Nanobody substitutions against a BppU N-terminal domain-containing protein

A loop glycine, with no side chain to cover its backbone, was the most distinctive residue of the site, which otherwise lay mostly along strands. The target was a BppU N-terminal domain-containing protein from Pseudomonadota, possibly a single domain of it.

Target sequence: MAVTVKSAENFSIDQGADFSRTLTVTTDGTTAYDISGLTLQAQMRKSYASTAATTFTCTIVSGTAGTYKLELTDVVTAALDGDTRYVYDVELILADSTIEKVHHGIITVNAEATKI

Starting nanobody (VHH): QVQLVESGGGLVQPGGSLRLSCAASGFTGTILAMGWYRQAPGKQRELVARFFSDGSTYYADSVKGRFTISGDNAKNTVYLQMNSLKPEDTAVYYCNAIIQSSGPGGRAQPYWGQGTQVTVSS

In silico complex, binder last:
């Protein structure tokens, strides 16, 4: 029986720019789930079956508020394929070691004109 | 495969100290975090302390100021110094590691030790 709710969140990433978004883990869409001391992991891929993945840095912002950040550096976003849609999900490893999917969605990468 | 070996448990009087250690082996990936959970009879397993690969730490409120977690990344080992022990700290203490498998798209997974008994009794 899951203790969190999986939420859909779609983002855009500008190729070559730093990316950061704050998300909230909830039990029911509104009630925050305490994630203090827990571990999150997240990847994006061109398809769920793809073996090539880009890994997000996940950082807890406020554990008691259930808030965390997904981040990629500009170097990482510059290496993504522009004008391309990716899928992503975020996993939370619970205190009893079970894994729950807490967020998922579509990421659209916007191509850059400036290539430095 | 992955093995987590705990040591340092035992019987101690209230107010005493114990130092637990846990060494991870049998993997080729990267340890993202190691920590300690405990489970007392009739209770659910709870996270006690966690040491992250970046050196940051987490402590449960019930142990803050009494327990100190530290790590040696070169030896894949974590230590828990438990001071000012109380009867309420009596539990089996389990080492836990979050290990990301090597290779592109590697996934982090939790692994567990067999546990070591800590008993605080007058």
């Amino acid at each position: 029986m899951a203790v969190t709710v999986k939420s859909a969140e779609n983002f855009s990433i500008d190729q070559g720019a730093d990316f950061s978004r704050t998300l909230t883990v909830t039990t029911d869409g509104t009630t925050a789930y305490d994630i203090s001391g827990l571990t999150l992991q997240a990847q994006m891929r061109k398809s769920y079956a793809s073996t090539a993945a880009t890994t997000f840095t996940c950082t807890i912002v406020s554990g008691t508020a259930g808030t965390y950040k997904l981040e990629l550096t500009d170097v990482v976003t510059a290496a993504l394929d522009g004008d391309t849609r990716y899928v992503y999900d975020v996993e939370l490893i619970l205190a009893d070691s079970t894994i729950e999917k807490v967020h998922h969605g579509i990421i659209t990468v916007n191509a850059e004109a400036t290539k430095i | 495969q992955v093995q987590l070996v705990e040591s340092g448990g035992g019987l101690v009087q209230p107010g005493g100290s114990l130092r637990l250690s846990c060494a991870a082996s049998g993997f080729t990936g990267t340890i993202l975090a190691m920590g300690w959970y405990r489970q007392a009879p009739g209770k659910q397993r709870e996270l006690v302390a966690r040491f992250f690969s970046d050196g940051s730490t987490y402590y449960a409120d019930s142990v803050k100021g009494r327990f100190t977690i530290s790590g040696d990344n070169a030896k894949n080992t974590v230590y828990l110094q438990m001071n000012s022990l109380k009867p309420e700290d009596t539990a089996v203490y389990y080492c836990n590691a979050i290990i990301q498998s090597s290779g592109p798209g590697g996934r982090a997974q939790p692994y567990w030790g067999q546990g070591t008994q800590v008993t605080v009794s007058s």

All structures and binding outcomes here were computed predictions, untested in any assay. Numbering ran sequentially along each chain rather than by an antibody scheme. Each round altered the best binder so far, called the working design.

Round 1 made Phe52Tyr in CDR2 of the starting design, which had no reliable placement from which to read contacts. The substitution was predicted to benefit binding, and the variant became the working design. Tyr52 lay against target Gly37 and Leu38 and hydrogen-bonded to their backbone, so the added hydroxyl probably helped anchor the binder on this loop.

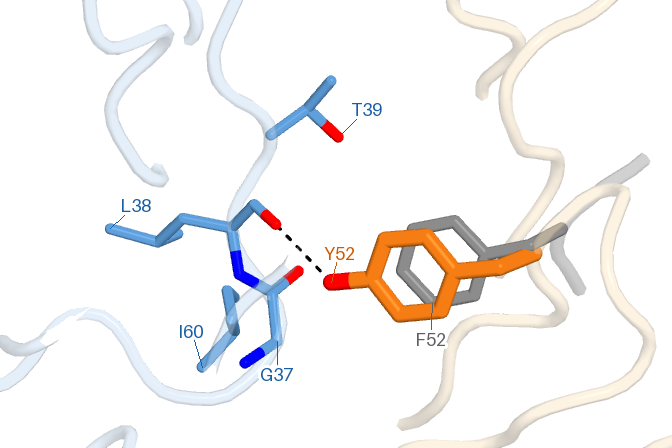
Phe52Tyr, with the old side chain gray, the new one orange, and target Gly37, Leu38, Thr39 and Ile60 blue. Throughout, dashed lines are the polar contacts of just the one model drawn; a bond that most other predictions lack is treated as absent in the text.

Round 2 tried Gly106Asn in CDR3, where the glycine backbone hydrogen-bonded to target Gln43. Neither design emerged as the better predicted binder, so glycine stayed. Asn106 only grazed Gln43, its amide apparently adding little.

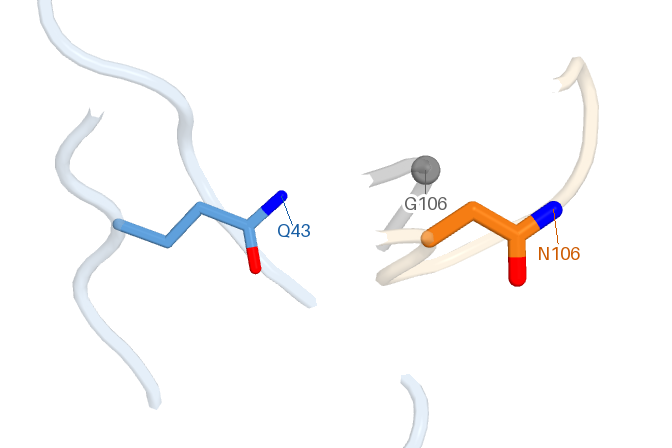
Gly106Asn beside target Gln43.

Round 3 introduced Pro110Leu in CDR3, replacing a proline that rested against target Ser97. The target was then expected to be bound far more weakly than by the working design. The variant could not be placed reliably, perhaps because the proline ring had held CDR3 in shape.

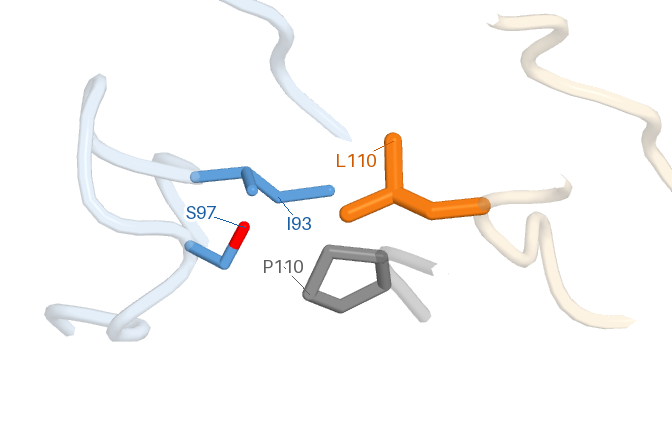
Pro110Leu with target Ile93 and Ser97.

Round 4 combined Tyr58His/Ala108His. Tyr58 in CDR2 had covered target Ser36 and Gly37, while the backbone of Ala108 in CDR3 hydrogen-bonded to target Gln41. The pair was predicted to be highly detrimental. No dependable complex formed in the model, and either the smaller ring at 58 or the added bulk at 108 could have been responsible.

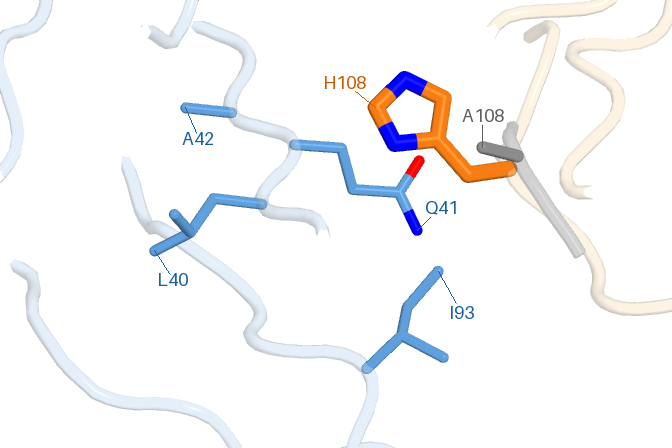
Ala108His, overlaid on the earlier design's pose, with target Leu40, Gln41, Ala42 and Ile93.

Round 5 made Ile98Met at a CDR3 residue that sat against target Thr39 and Ile93. Of the two, the working design was by far the better predicted binder. The variant's position became uncertain, suggesting that flexible methionine, though also hydrophobic, could not reproduce the fit of branched isoleucine.

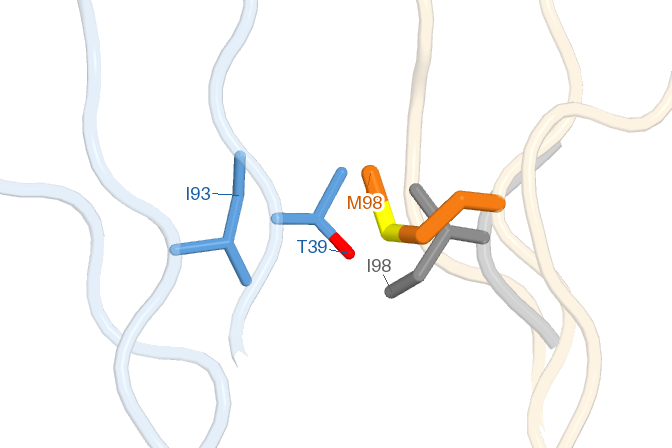
Ile98Met with target Thr39 and Ile93.

Round 6 tried Gly106Gln, again at the backbone hydrogen bond to target Gln43. The target was predicted to be bound about as well as before, and the working design stood. Gln106 kept that bond, which required no particular side chain.

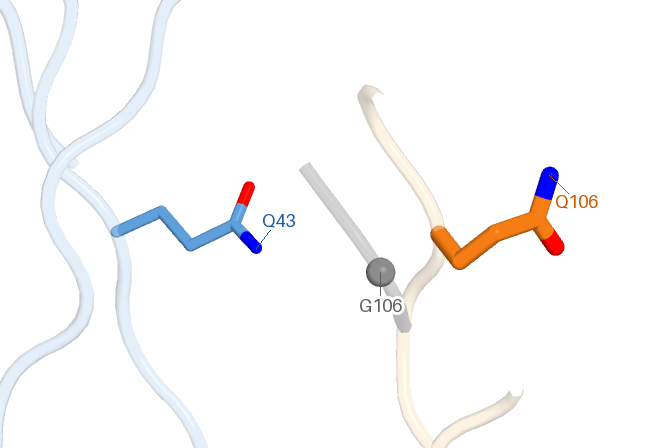
Gly106Gln beside target Gln43.

Round 7 applied Arg107Thr to the CDR3 arginine that formed a salt bridge with target Glu91. This was predicted to harm binding severely, and it left no credible placement. Short, neutral threonine offered neither the reach nor the charge to pair with the glutamate, the likely cause.

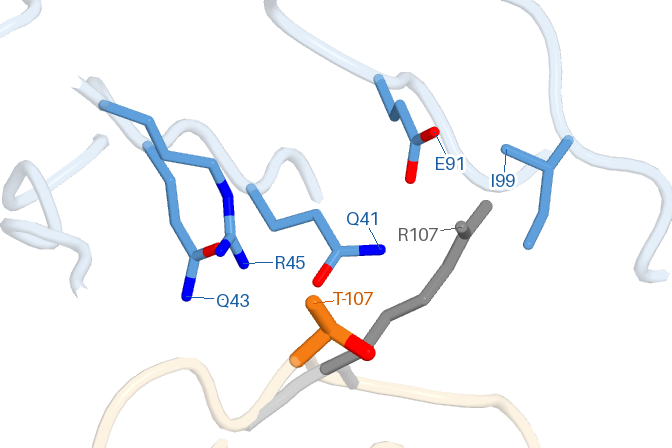
Arg107Thr with target Gln41, Gln43, Arg45, Glu91 and Ile99.

Round 8 tested Pro110Ser at the contact with target Ser97. Between the two, the prediction strongly favored the working design. The variant found no settled position. Since a small polar residue fared like leucine, loss of the ring seemed a better explanation than excess bulk.

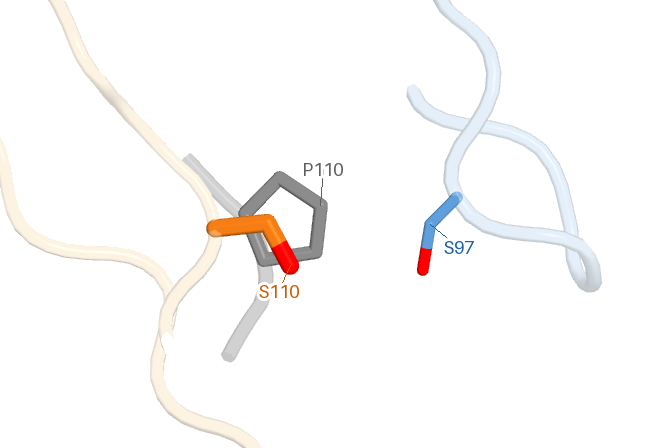
Pro110Ser beside target Ser97.

Round 9 made Tyr58Ala, where the ring had lain over target Ser36 and Gly37. Far poorer binding was predicted to follow, with no trustworthy arrangement of the complex. A flat aromatic ring can lie closely on glycine backbone, and a methyl group probably could not cover that surface.

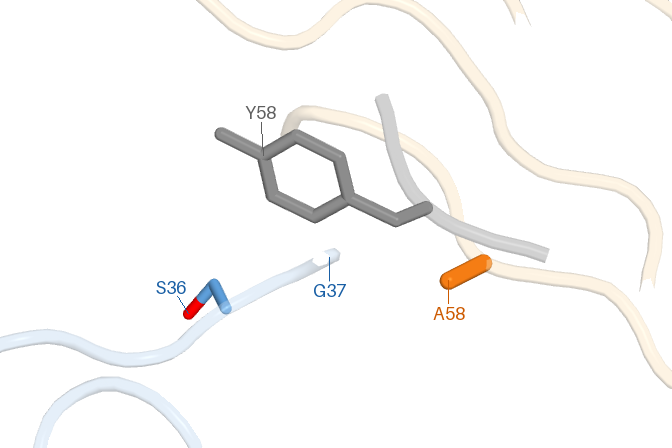
Tyr58Ala with target Ser36 and Gly37.

Round 10 paired Ile98Val/Arg107Phe, changing the isoleucine against target Thr39 and Ile93 and the arginine bridged to target Glu91. Together they were predicted to be very damaging, and the binder's placement was unresolved. The lost charge could have sufficed, as round 7 suggested, so valine's own effect remained unknown.

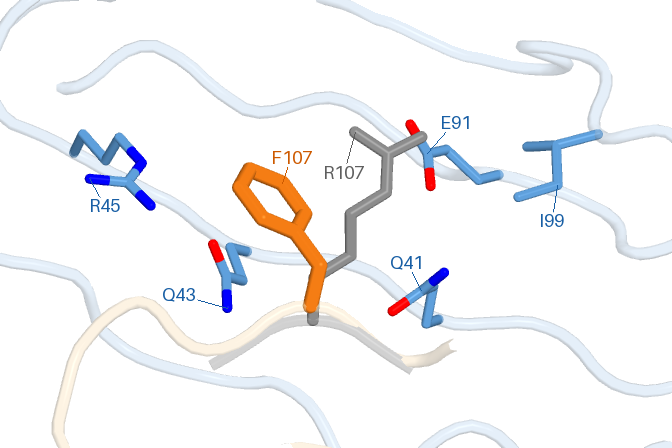
Arg107Phe, overlaid on the earlier design's pose, with target Gln41, Gln43, Arg45, Glu91 and Ile99.

Round 11 tried Pro110Asn at the proline next to target Ser97. The better predicted binder, by a wide margin, was the working design. No reliable contacts could be read for asparagine, again consistent with a need for proline's backbone restraint.

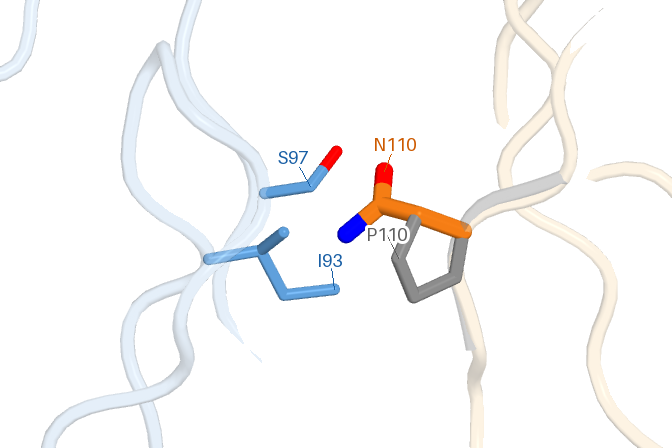
Pro110Asn, overlaid on the earlier design's pose, with target Ile93 and Ser97.

Round 12 combined Tyr58His/Pro104His. Tyr58 had lain on target Ser36 and Gly37, whereas Pro104 in CDR3 only brushed target Thr51. The target was expected to be bound less well afterward, and the complex was poorly defined. Losing the tyrosine was a plausible cause, although neither substitution was tested alone.

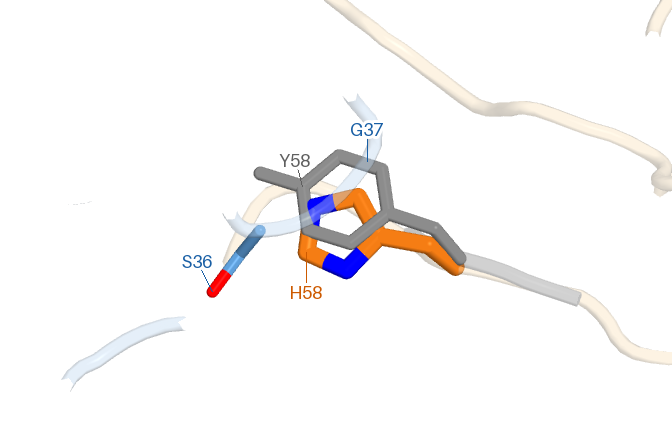
Tyr58His with target Ser36 and Gly37.

Round 13 made Tyr52Arg/Asn96Val. Tyr52 had packed against and hydrogen-bonded to target Gly37 and Leu38, while Asn96 in CDR3 had no consistent target contact. The combination was predicted to impair binding greatly, leaving no clear placement. Either the lost tyrosine contacts or a shift at the base of CDR3 might have explained it.

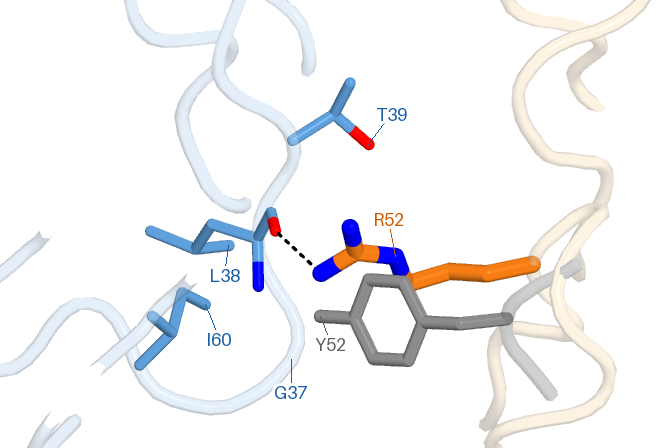
Tyr52Arg with target Gly37, Leu38, Thr39 and Ile60.

Round 14 introduced Ile98Thr/Gly106Ile, at the side chain touching target Thr39 and Ile93 and the backbone bonded to target Gln43. Of the two designs, the working one was computed to bind much better. The variant could not be positioned with confidence. Smaller, more polar threonine may have weakened the packing, but its effect was inseparable from that of Ile106.

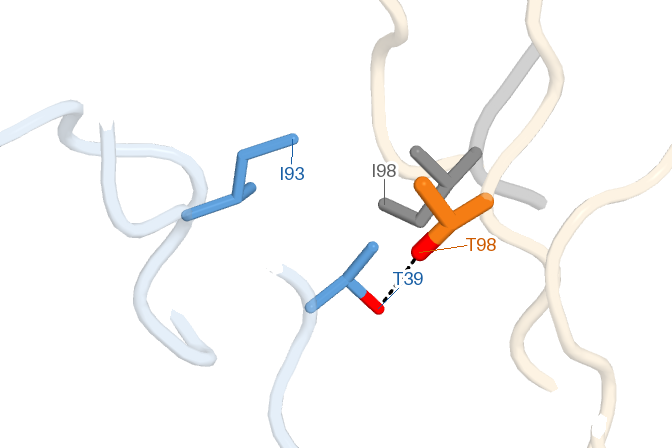
Ile98Thr with target Thr39 and Ile93.

Round 15 made Ala33Ser in CDR1, where alanine had scarcely reached target Thr39. The target was then predicted to be bound far better, and the variant became the working design. Ser33 hydrogen-bonded to Thr39, and binder Leu32 now packed against the same residue. The small hydroxyl apparently gave the threonine a polar partner and helped seat CDR1.

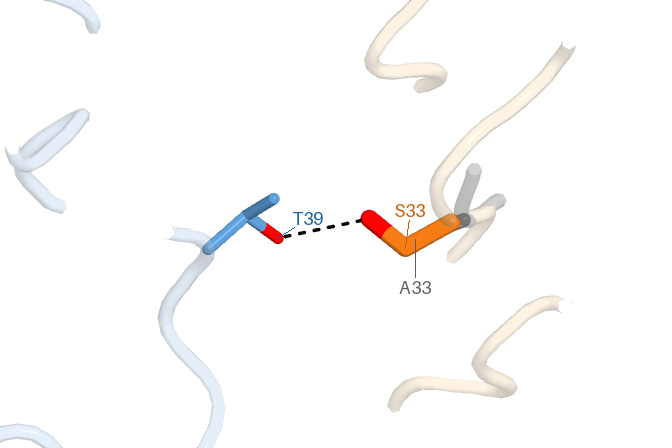
Ala33Ser beside target Thr39.

Round 16 applied Tyr58Gln to the ring covering target Ser36 and Gly37. It was predicted to be strongly detrimental, with no dependable placement even with Ser33 present. Like alanine, glutamine lacked the broad aromatic face that this loop seemed to favor.

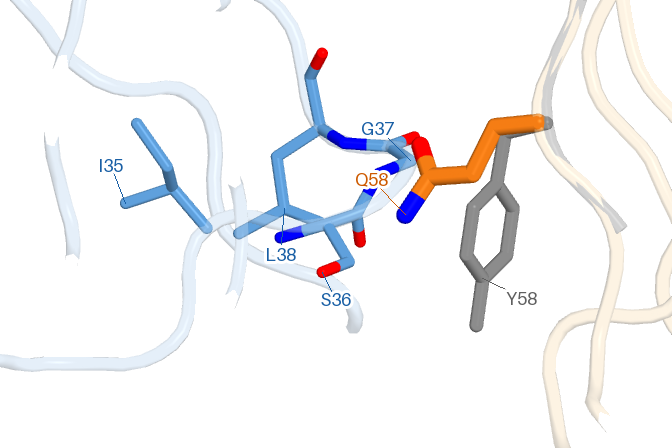
Tyr58Gln, overlaid on the earlier design's pose, with target Ile35, Ser36, Gly37 and Leu38.

Round 17 repeated Pro110Leu, now alongside Ser33, with the proline still resting on target Ser97. The working design was the better predicted binder of the two. This time the variant held a defined position, with Leu110 against target Ile93 and Ser97. The added contact did not explain the decline, which may again have reflected lost rigidity.

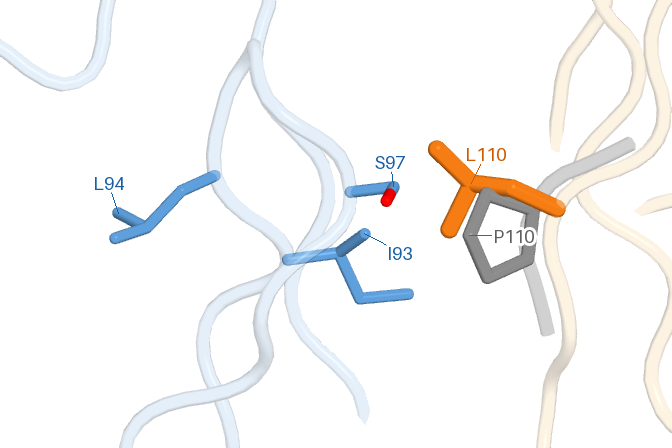
Pro110Leu with target Ile93, Leu94 and Ser97.

Round 18 tested Tyr52Trp at the tyrosine lying on target Gly37 and Leu38 and bonded to their backbone. Much weaker binding was predicted to follow. Trp52 still touched Gly37 and hydrogen-bonded to target Thr39, but the backbone bonds were gone. As with phenylalanine, an aromatic ring without tyrosine's hydroxyl seemed insufficient.

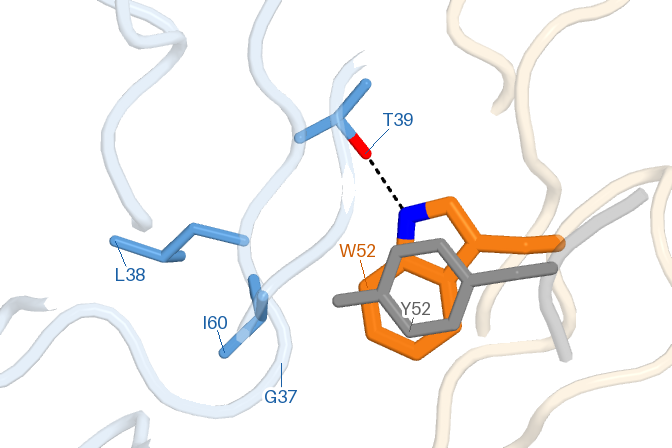
Tyr52Trp with target Gly37, Leu38, Thr39 and Ile60.

Round 19 combined Asp54Tyr/Pro104Thr. Asp54 in CDR2 had made only glancing contact with target Thr59, as had Pro104 with target Thr51. The pair was predicted to improve binding and was carried forward. Tyr54 lay against Thr59 and hydrogen-bonded to the backbone of target Ile60, which binder Tyr52 now also touched, while Thr104 made no lasting contact. The contacts pointed toward Tyr54, but neither substitution was isolated.

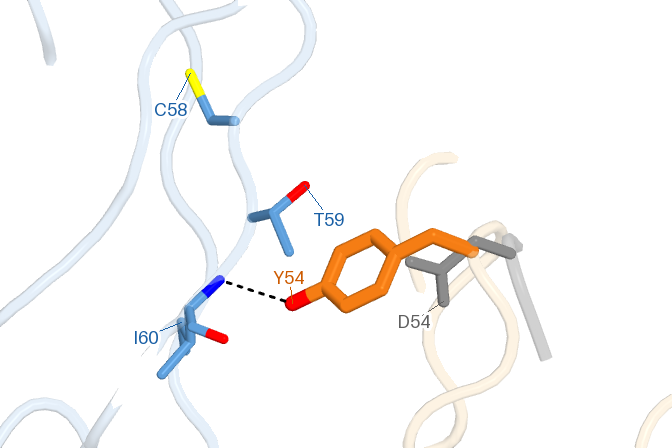
Asp54Tyr with target Cys58, Thr59 and Ile60.

The best design overall carried Ala33Ser/Phe52Tyr/Asp54Tyr/Pro104Thr. It was predicted to bind far better than the start, through a confidently modelled interface.

Final sequence: QVQLVESGGGLVQPGGSLRLSCAASGFTGTILSMGWYRQAPGKQRELVARFYSYGSTYYADSVKGRFTISGDNAKNTVYLQMNSLKPEDTAVYYCNAIIQSSGTGGRAQPYWGQGTQVTVSS

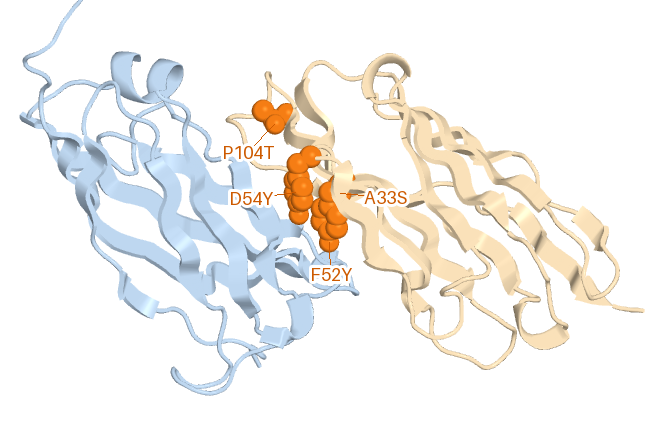
The final complex, with the target pale blue, the binder pale orange, and side chains that differ from the start as orange spheres.

The predictions favored a binder that covered the target loop from Ser36 to Leu38 with aromatic rings and hydrogen-bonded to its backbone. That meant tyrosine at binder positions 52 and 58, with binder Leu47 and Arg50 also meeting target Gly37. Along the strands, they favored a small hydroxyl at binder position 33 for target Thr39, isoleucine at 98 against target Thr39 and Ile93, a long positive side chain at 107 for target Glu91 despite nearby target Lys101, and proline at 110 beside target Ser97, to which binder Trp112 also hydrogen-bonded. Binder Tyr54 and Thr104 were favored as a pair.

The binder's backbone at 106 and 108 met target Gln43 and Gln41, and position 106 accepted asparagine or glutamine without gain. The predictions argued against phenylalanine or tryptophan at 52, removing the ring at 58, methionine at 98, neutralizing 107 and replacing Pro110.